# Changing a helical minibinder against a phage protein

The starting design was a 67-residue minibinder with three helices, modelled against a phage protein, or possibly one domain of it.

Target sequence: MAEHIFTHEGTVVFEGRSRTVKLRRDNHHWVDPDRHRYSPQDGRAASQAVKGAVLVLSTVRWLPGAKKAAEQLKAFPYKGRVHALGAAWHYVLLRRTKNFYVDPHGRKYRRDTGWSVDGLLKLSLNSIKPSVGERKYVSI

Starting design: MDENLSEEEKIIKAIELYFTFDYLSEQGDEESKKEAREVYLELKSIAAGNPDLAESFFYNFDRYFLQ

This is the structural model for those sequences.
């Protein structure tokens, strides 16, 4: 099961108490790990369970590791499974060019066969997907 | 080997390990769960000394893996 990556943090005030929560952004809200939603315009809770809670928008900041990860996912918007002959596969990030998929180390995989140019690695073409999920719930 | 990775290389590796873990965790068989645990441990090793990486990735992993 894919879990959402949390990219930000911010302070929520509820019943006179404040706490820092992890946040992700969907199309309409800031969302915490318990799926409580907060307006990006004024921070007010949209979820009944925390009615009256306010996310203090001025405290919302990128987590530094998540910011750098988001930059890599923009540069490499695809992922696919790669293996050396006789070895276990692993996911790699990919960008797409006219004739190749290209990983972050500059390795090129032919778009028609999946074989790397040097012949040492095989990209499974049927494994290639966008590195982030469907648009309606993308938090990066 | 891990002590020689740049910060950028660690970020890329963490993302790739996360995707590998996510796939293996969804397979349901015991061998895939065992492999997922090994991938999780590798991700923890890369995040050692990188609390921002650990905070972003392990919060999600720990919730899933420790259920």
């Amino acid at each position: 099961m894919a879990e959402h990556i949390f990219t930000h943090e911010g302070t929520v005030v509820f019943e006179g108490r404040s706490r820092t929560v992890k946040l992700r952004r969907d199309n309409h809200h800031w969302v915490d790990p318990d799926r409580h939603r907060y307006s990006p315009q004024d921070g007010r809770a949209a979820s009944q369970a925390v009615k009256g809670a306010v996310l203090v928008l001025s405290t919302v900041r990128w987590l530094p590791g998540a910011k750098k990860a988001a930059e890599q996912l923009k540069a490499f918007p695809y992922k696919g499974r790669v293996h050396a002959l006789g070895a276990a596969w692993h996911y790699v990030l990919l960008r797409r060019t006219k004739n190749f998929y290209v990983d972050p180390h500059g390795r090129k995989y032919r778009r028609d066969t999946g074989w790397s140019v040097d012949g040492l690695l095989k990209l499974s073409l049927n494994s290639i997907k966008p590195s982030v999920g469907e648009r309606k719930y993308v938090s990066i | 080997m891990d002590e020689n990775l740049s910060e950028e290389e660690k970020i890329i590796k963490a993302i790739e390990l996360y995707f590998t873990f996510d796939y293996l965790s969804e397979q349901g068989d015991e061998e895939s769960k065992k492999e997922a645990r090994e991938v999780y441990l590798e991700l923890k090793s890369i995040a050692a000394g990188n609390p921002d990486l650990a905070e972003s990735f392990f919060y999600n992993f720990d919730r899933y893996f420790l259920q």

Binder helix 1 lay across a target helix and the neighbouring strands. Its I11, I12 and I15 met the target's K68, A69 and Q72, while E16, F19, T20 and Y23 ran along the target segment from W89 to L93. Binder helix 3 reached the target's N-terminal loop, K22 and P64. All structures and outcomes described here were computed, not measured.

## I15Q

I15Q greatly reduced predicted binding. The isoleucine, in binder helix 1, had rested against the target's A69, Q72 and L93, but with glutamine the model found no reliable placement. A polar amide probably suited this largely nonpolar patch poorly.

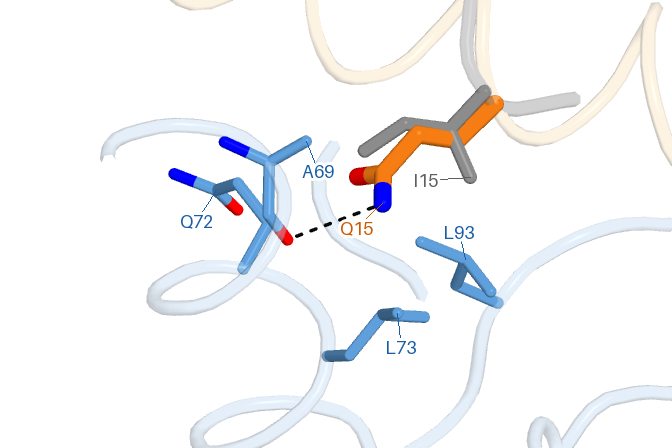
Binder change I15Q, with the old side chain gray, the new one orange, and target residues A69, Q72, L73 and L93 blue. Throughout, dashed lines are the polar contacts of just the one model drawn; the text counts only contacts that most of the models share.

## Y23D

Y23D improved predicted binding and became the running best. Like the tyrosine, the aspartate lay against the target's W89 and Y91, but it added a salt bridge to target R81 and a hydrogen bond to Y91. The binder shifted, bringing its L24 onto target W89. Either the new polar contacts or the smaller side chain could explain the gain.

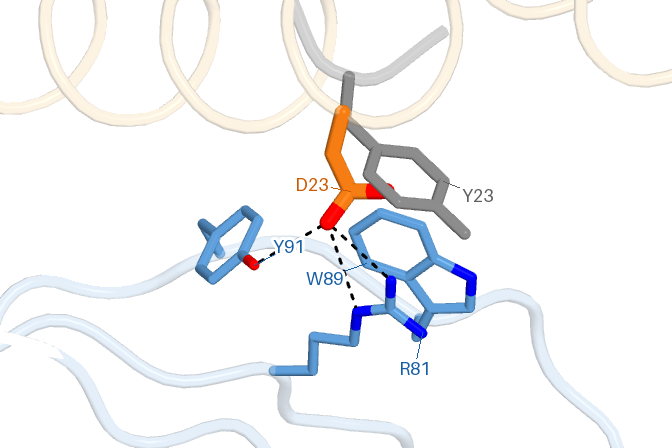
Binder change Y23D with target R81, W89 and Y91.

## E16T/E55D/F58M/L66Y

The mutant E16T/E55D/F58M/L66Y was far inferior by the score, and its position on the target was uncertain. Binder E16 had hydrogen-bonded to the backbone of target L93, and binder E55 had paired with target K22. Shorter side chains may have reached neither partner. Binder F58 and L66 had offered little or no contact.

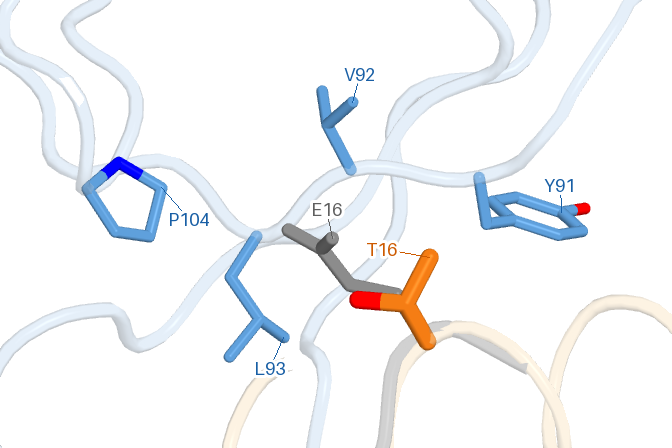
Binder change E16T, overlaid on the earlier pose, with target Y91, V92, L93 and P104.

## E8H/F19Y/N60H/D62E

With E8H/F19Y/N60H/D62E, computed binding went down. Binder H8 lost the glutamate's hydrogen bond to target Q72. Binder Y19 kept the phenylalanine's contacts and bonded to the backbone of target S131, binder H60 met target E3 and F6, and position 62 stayed clear. The lost bond, or the cost of burying a hydroxyl, may have outweighed these additions.

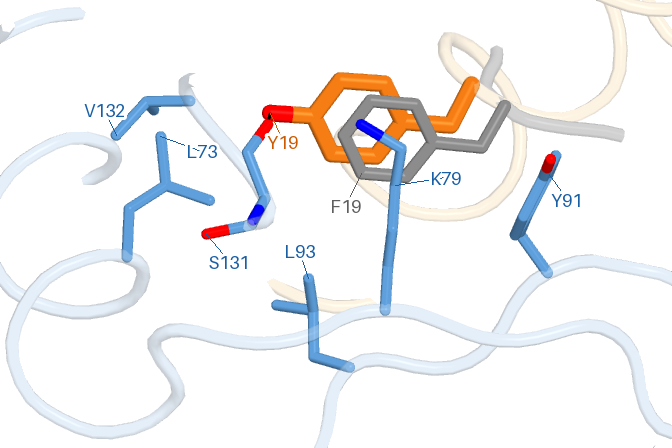
Binder change F19Y with target L73, K79, Y91, L93 and S131.

## L24Y/E55F/L66F

L24Y/E55F/L66F was superior by the score and was carried forward. Binder Y24 kept the leucine's contact with target W89 and added a hydrogen bond to its backbone. Binder F55 gave up the salt bridge to target K22 and only grazed target L63 and P64, while binder F66 made no lasting contact. The new bond was a plausible contributor, although the whole binder also shifted.

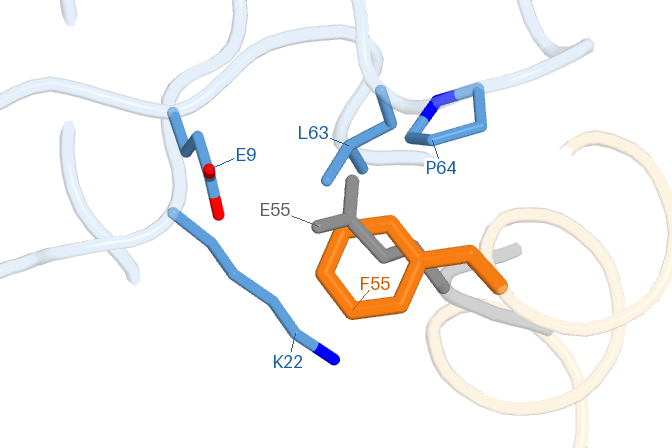
Binder change E55F with target E9, K22, L63 and P64.

## E7Y/F19Q/Y24F/Y59W

E7Y/F19Q/Y24F/Y59W made the design much less likely to bind, by the model, which could not place it with confidence. Binder F19 had nestled among target L73, K79, Y91, L93 and S131, a site probably ill served by glutamine. Also removed were the binder's E7 charge, which had paired with target K68, and its Y24 hydroxyl. Binder Y59 had held no stable contact.

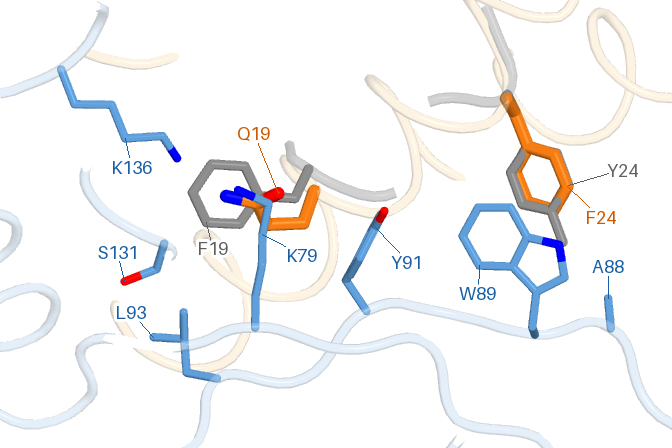
Binder changes F19Q and Y24F, overlaid on the earlier pose, with target K79, W89, Y91 and L93.

## E16L/F19A/Y24F

Predicted binding fell sharply for E16L/F19A/Y24F, and no dependable complex emerged. Binder L16 and F24 lacked the polar groups needed to bond to the backbone at target L93 and W89, and alanine would leave most of the space around binder position 19 empty. Any of these losses could have been responsible.

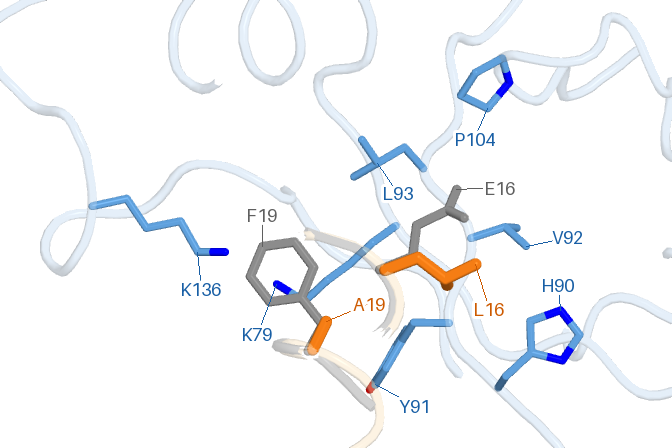
Binder changes E16L and F19A, overlaid on the earlier pose, with target K79, Y91, V92 and L93.

## E16N/Y24M/E35R/F55W

E16N/Y24M/E35R/F55W was also far inferior by the score, with no trustworthy pose. Binder E35, in helix 2, and F55 had only brushed the target. Likelier causes were a shorter, uncharged side chain at binder position 16 and the loss of the tyrosine beside target W89.

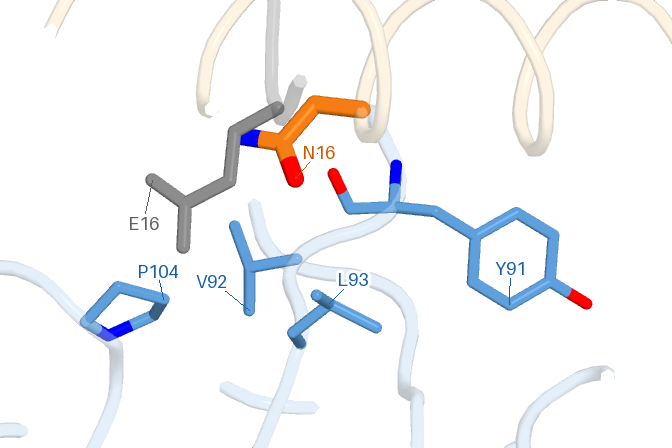
Binder change E16N with target Y91, V92, L93 and P104.

## E8Q/F55Y/Y59R

E8Q/F55Y/Y59R left predicted binding essentially unchanged, and the running best was kept. Binder Q8 touched target Q72 without the former hydrogen bond. In a shifted pose, binder Y55 moved from target L63 and P64 to K22, and binder R59 reached target P33. These positions appeared to allow some exchange of contacts.

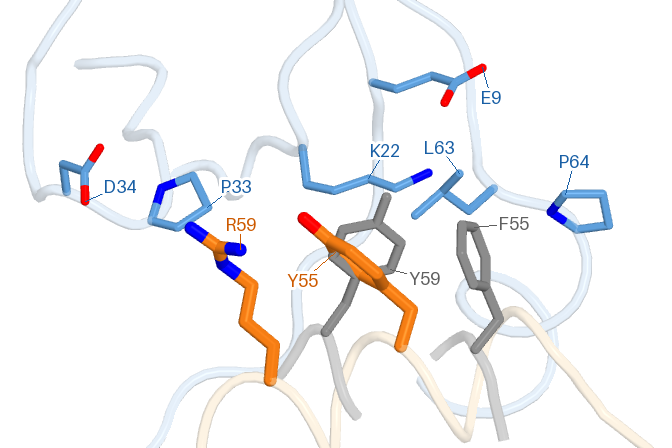
Binder changes F55Y and Y59R with target K22, P33, L63 and P64.

## I11V/D23A/E35H/S56F

Computed binding went up with I11V/D23A/E35H/S56F, the new running best. Binder S56 had made no lasting contact, whereas F56 lay against target I5, G65, A66 and A69, a nonpolar surface well suited to a ring. Binder V11 stayed on target K68 and A69, H35 settled against target A88, and binder E16 gained a hydrogen bond to target H105.

Binder A23 still touched target W89 and Y91 but lost the aspartate's polar contacts, and binder E7 lost its salt bridge to target K68. Small size may therefore have mattered more than charge at position 23. F56 was an attractive explanation for the gain, but was not tested alone.

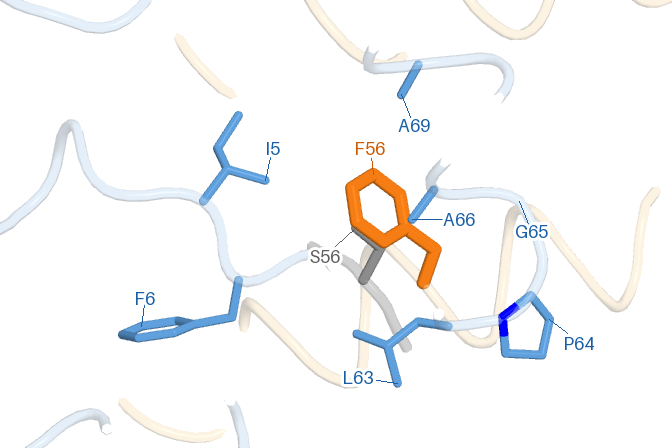
Binder change S56F with target I5, G65, A66 and A69.

## I12V/Y24L/H35E/F55E

For I12V/Y24L/H35E/F55E, predicted binding was greatly reduced. Binder V12 kept its contacts with target Q72 and P104, but L24 lost the bond to target W89 and E35 left target A88. Binder E55 traded contact with target L63 and P64 for the K22 salt bridge, which apparently did not compensate. Binder E16 also lost target H105.

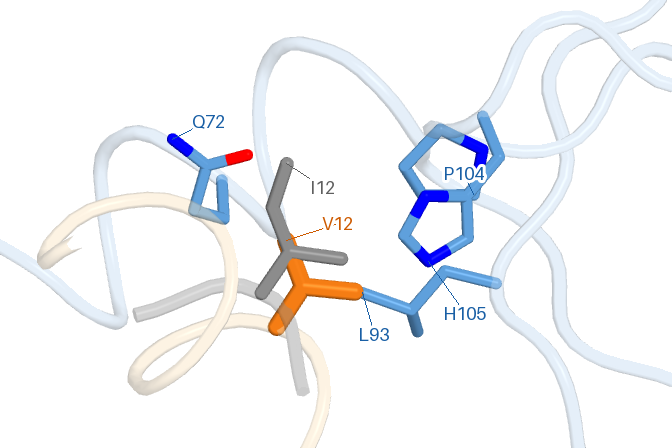
Binder change I12V with target Q72, L93, P104 and H105.

## I15L

I15L was about level by the score and was not adopted. Leucine met the same target residues as isoleucine, A69, L73 and L93. Together with I15Q, this suggested that nonpolar character mattered more here than exact branching.

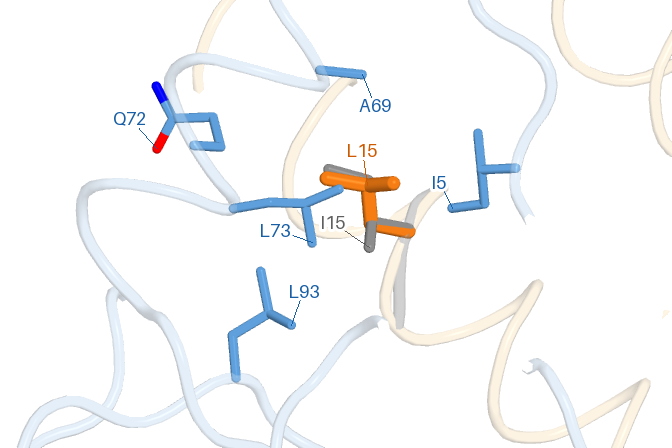
Binder change I15L with target A69, Q72, L73 and L93.

## I12W/Y24W/R63E

The model rated I12W/Y24W/R63E less likely to bind. Binder W12 extended to target H105, while binder E16 lost its packing against that histidine, perhaps through crowding. Binder W24 kept the backbone bond to target W89 and added contact with target A88. Binder position 63 stayed away from the interface. Larger rings touched more of the target without helping the mutant overall.

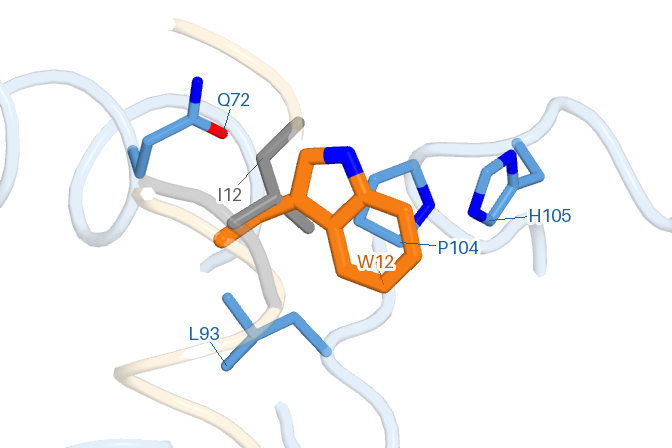
Binder change I12W with target Q72, L93, P104 and H105.

## F19W/D22M/F56W

F19W/D22M/F56W sent computed binding far down. Binder W19 bonded to the backbone of target S131 but lost target I5, L73 and L93. Binder W56 bonded to the backbone of target F6 and exchanged target G65 for L63. Binder position 22 still only grazed target E3, and binder E16 lost target H105. The tryptophans may have been too bulky to sit as the phenylalanines had.

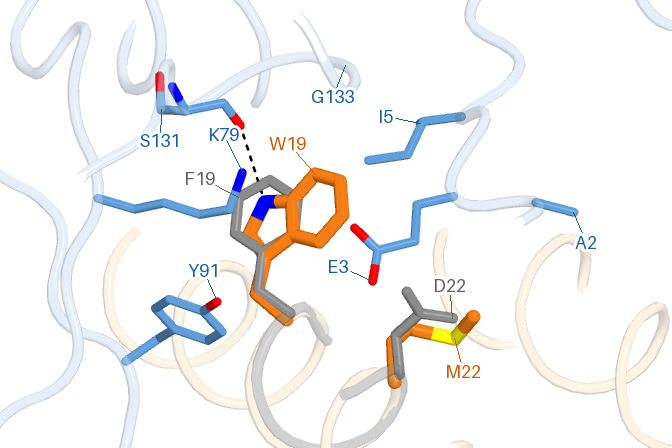
Binder changes F19W and D22M with target E3, I5, K79, Y91 and S131.

## E8Q/E16M/D62A

E8Q/E16M/D62A scored as far inferior and could not be placed reliably. Methionine could not reproduce the hydrogen bonds from binder E16 to target L93 and H105, and alanine removed the salt bridge that binder D62 now made with target K22. E8Q had been tolerated in an earlier mutant, so these losses were the stronger suspects.

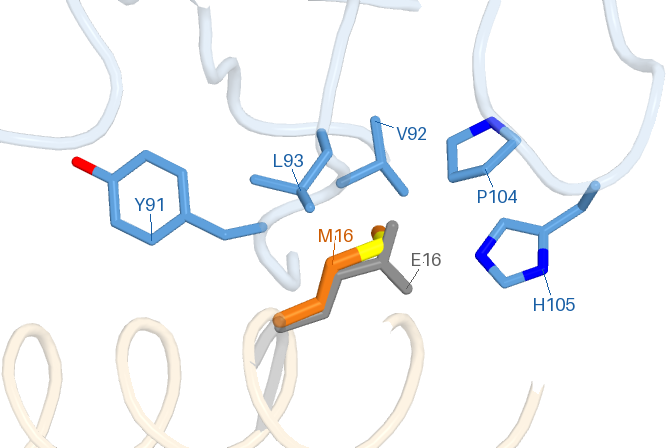
Binder change E16M, overlaid on the earlier pose, with target Y91, V92, L93 and H105.

## V11L/E16D/F56Y/Y59F

Predicted binding dropped steeply with V11L/E16D/F56Y/Y59F, leaving the pose uncertain. Each change was chemically modest, but binder D16 had less reach, Y56 brought a hydroxyl to a nonpolar site, and L11 added bulk beside target K68 and A69. Binder F59 lacked the hydroxyl that had presumably bonded to target E9. Their effects could not be separated.

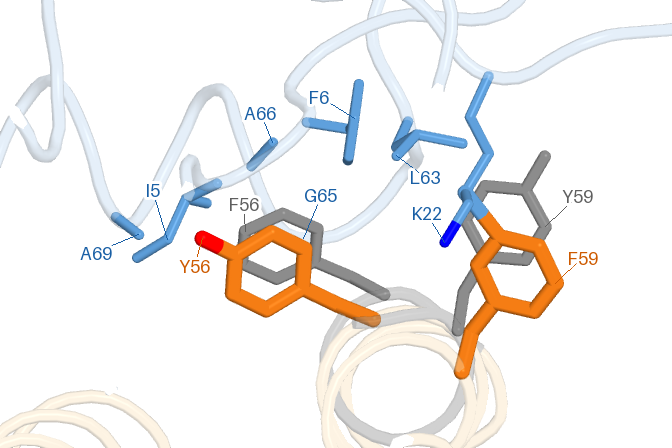
Binder changes F56Y and Y59F with target I5, K22, L63, A66 and A69.

## I15Q/F56W/N60V/D62Q

I15Q/F56W/N60V/D62Q was much less likely to bind, by the model. Binder Q15 bonded to the backbone of target A69 but left L73, and W56 lost target G65 and A66. Binder V60 and Q62 gave up the backbone bond to target F6 and the salt bridge to target K22. As the binder shifted, its E16 lost the bond to target L93, suggesting disruption across both contacting helices.

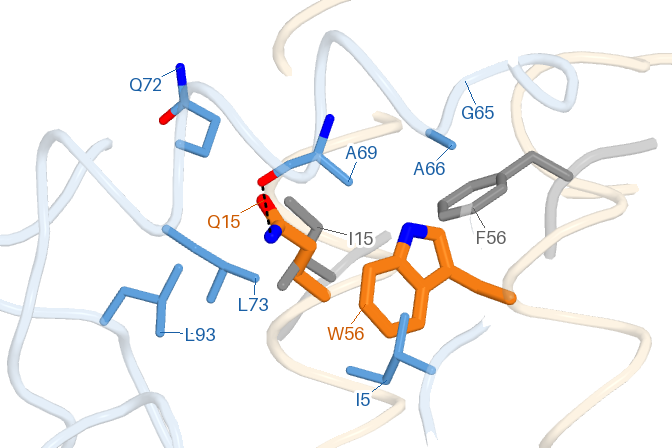
Binder changes I15Q and F56W with target I5, A66, A69, L73 and L93.

## I15F/S32G/F56I

I15F/S32G/F56I greatly reduced predicted binding. Binder F15 reached target I5 but lost L93, while I56 retained only target A66. Binder position 32 made no stable contact in either form. The pose moved, separating binder V11 from target K68 and binder E16 from target H105. Swapping the ring and the branched chain kept both sites nonpolar but apparently spoiled their fit.

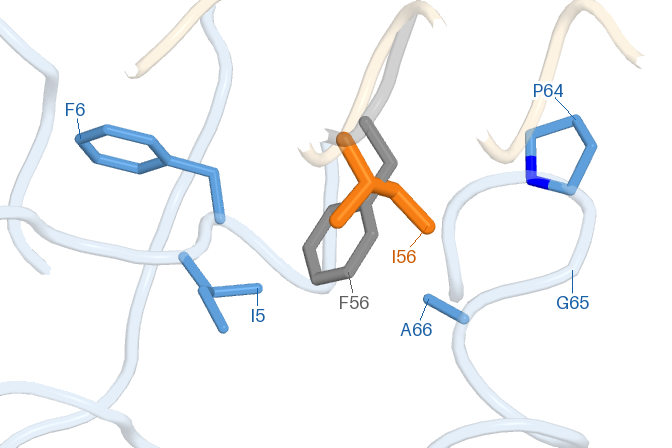
Binder change F56I, with the old binder overlaid on the new pose, near target I5, G65 and A66.

## I12V/Y24L/F55E/D62E

Computed binding went down with I12V/Y24L/F55E/D62E. Binder V12 kept its partners, but L24 again lost the bond to target W89. Binder E55 paired with target K22 as binder position 62 let go, and it lay near target E9, where like charges could repel. The decline was smaller than for the related mutant carrying H35E, hinting that binder H35 was useful, although position 62 also differed.

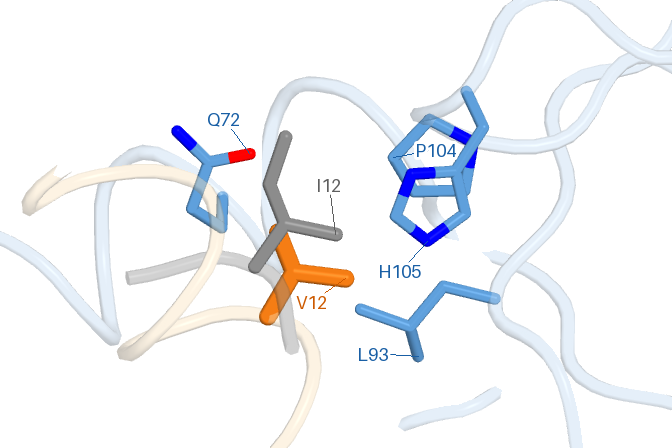
Binder change I12V with target Q72, L93, P104 and H105.

## What the predictions favored

The best design overall came from the mutant I11V/D23A/E35H/S56F. Relative to the start, it carried I11V/Y23A/L24Y/E35H/E55F/S56F/L66F. Its predicted binding was greatly improved, and its interface was modelled with confidence.

Final design: MDENLSEEEKVIKAIELYFTFDAYSEQGDEESKKHAREVYLELKSIAAGNPDLAFFFFYNFDRYFFQ

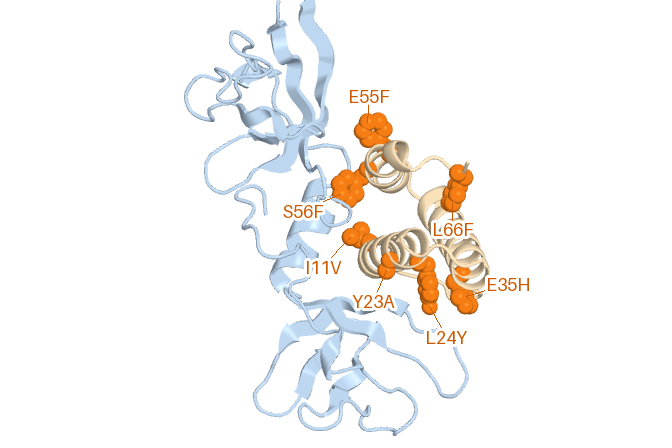
The final complex, with the target pale blue, the binder pale orange, and side chains that differ from the start as orange spheres.

The predictions favored a nonpolar centre with closely matched shapes: isoleucine or leucine at binder position 15 against target A69, L73 and L93, phenylalanine at 19 beside target L73 and Y91, and phenylalanine at 56 over target I5, G65, A66 and A69. Branched aliphatic residues at binder positions 11 and 12 and a small residue at 23 completed the packing.

Around this centre, they favored polar side chains able to reach the target's backbone, notably binder E16 at target L93 and binder Y24 at target W89. Every mutant that replaced E16 lost a reliable pose, though each carried other changes. Binder T20, N60 and D62 added bonds to target Y91, F6 and K22, respectively.

Changes to avoid, by the model, were glutamine at binder position 15 and, on the less direct evidence of combined changes, any replacement of E16, F19 or F56, or a return to L24 and E55 together. An extra hydrogen bond or salt bridge was a poor trade when it came with the loss of well-fitted nonpolar packing.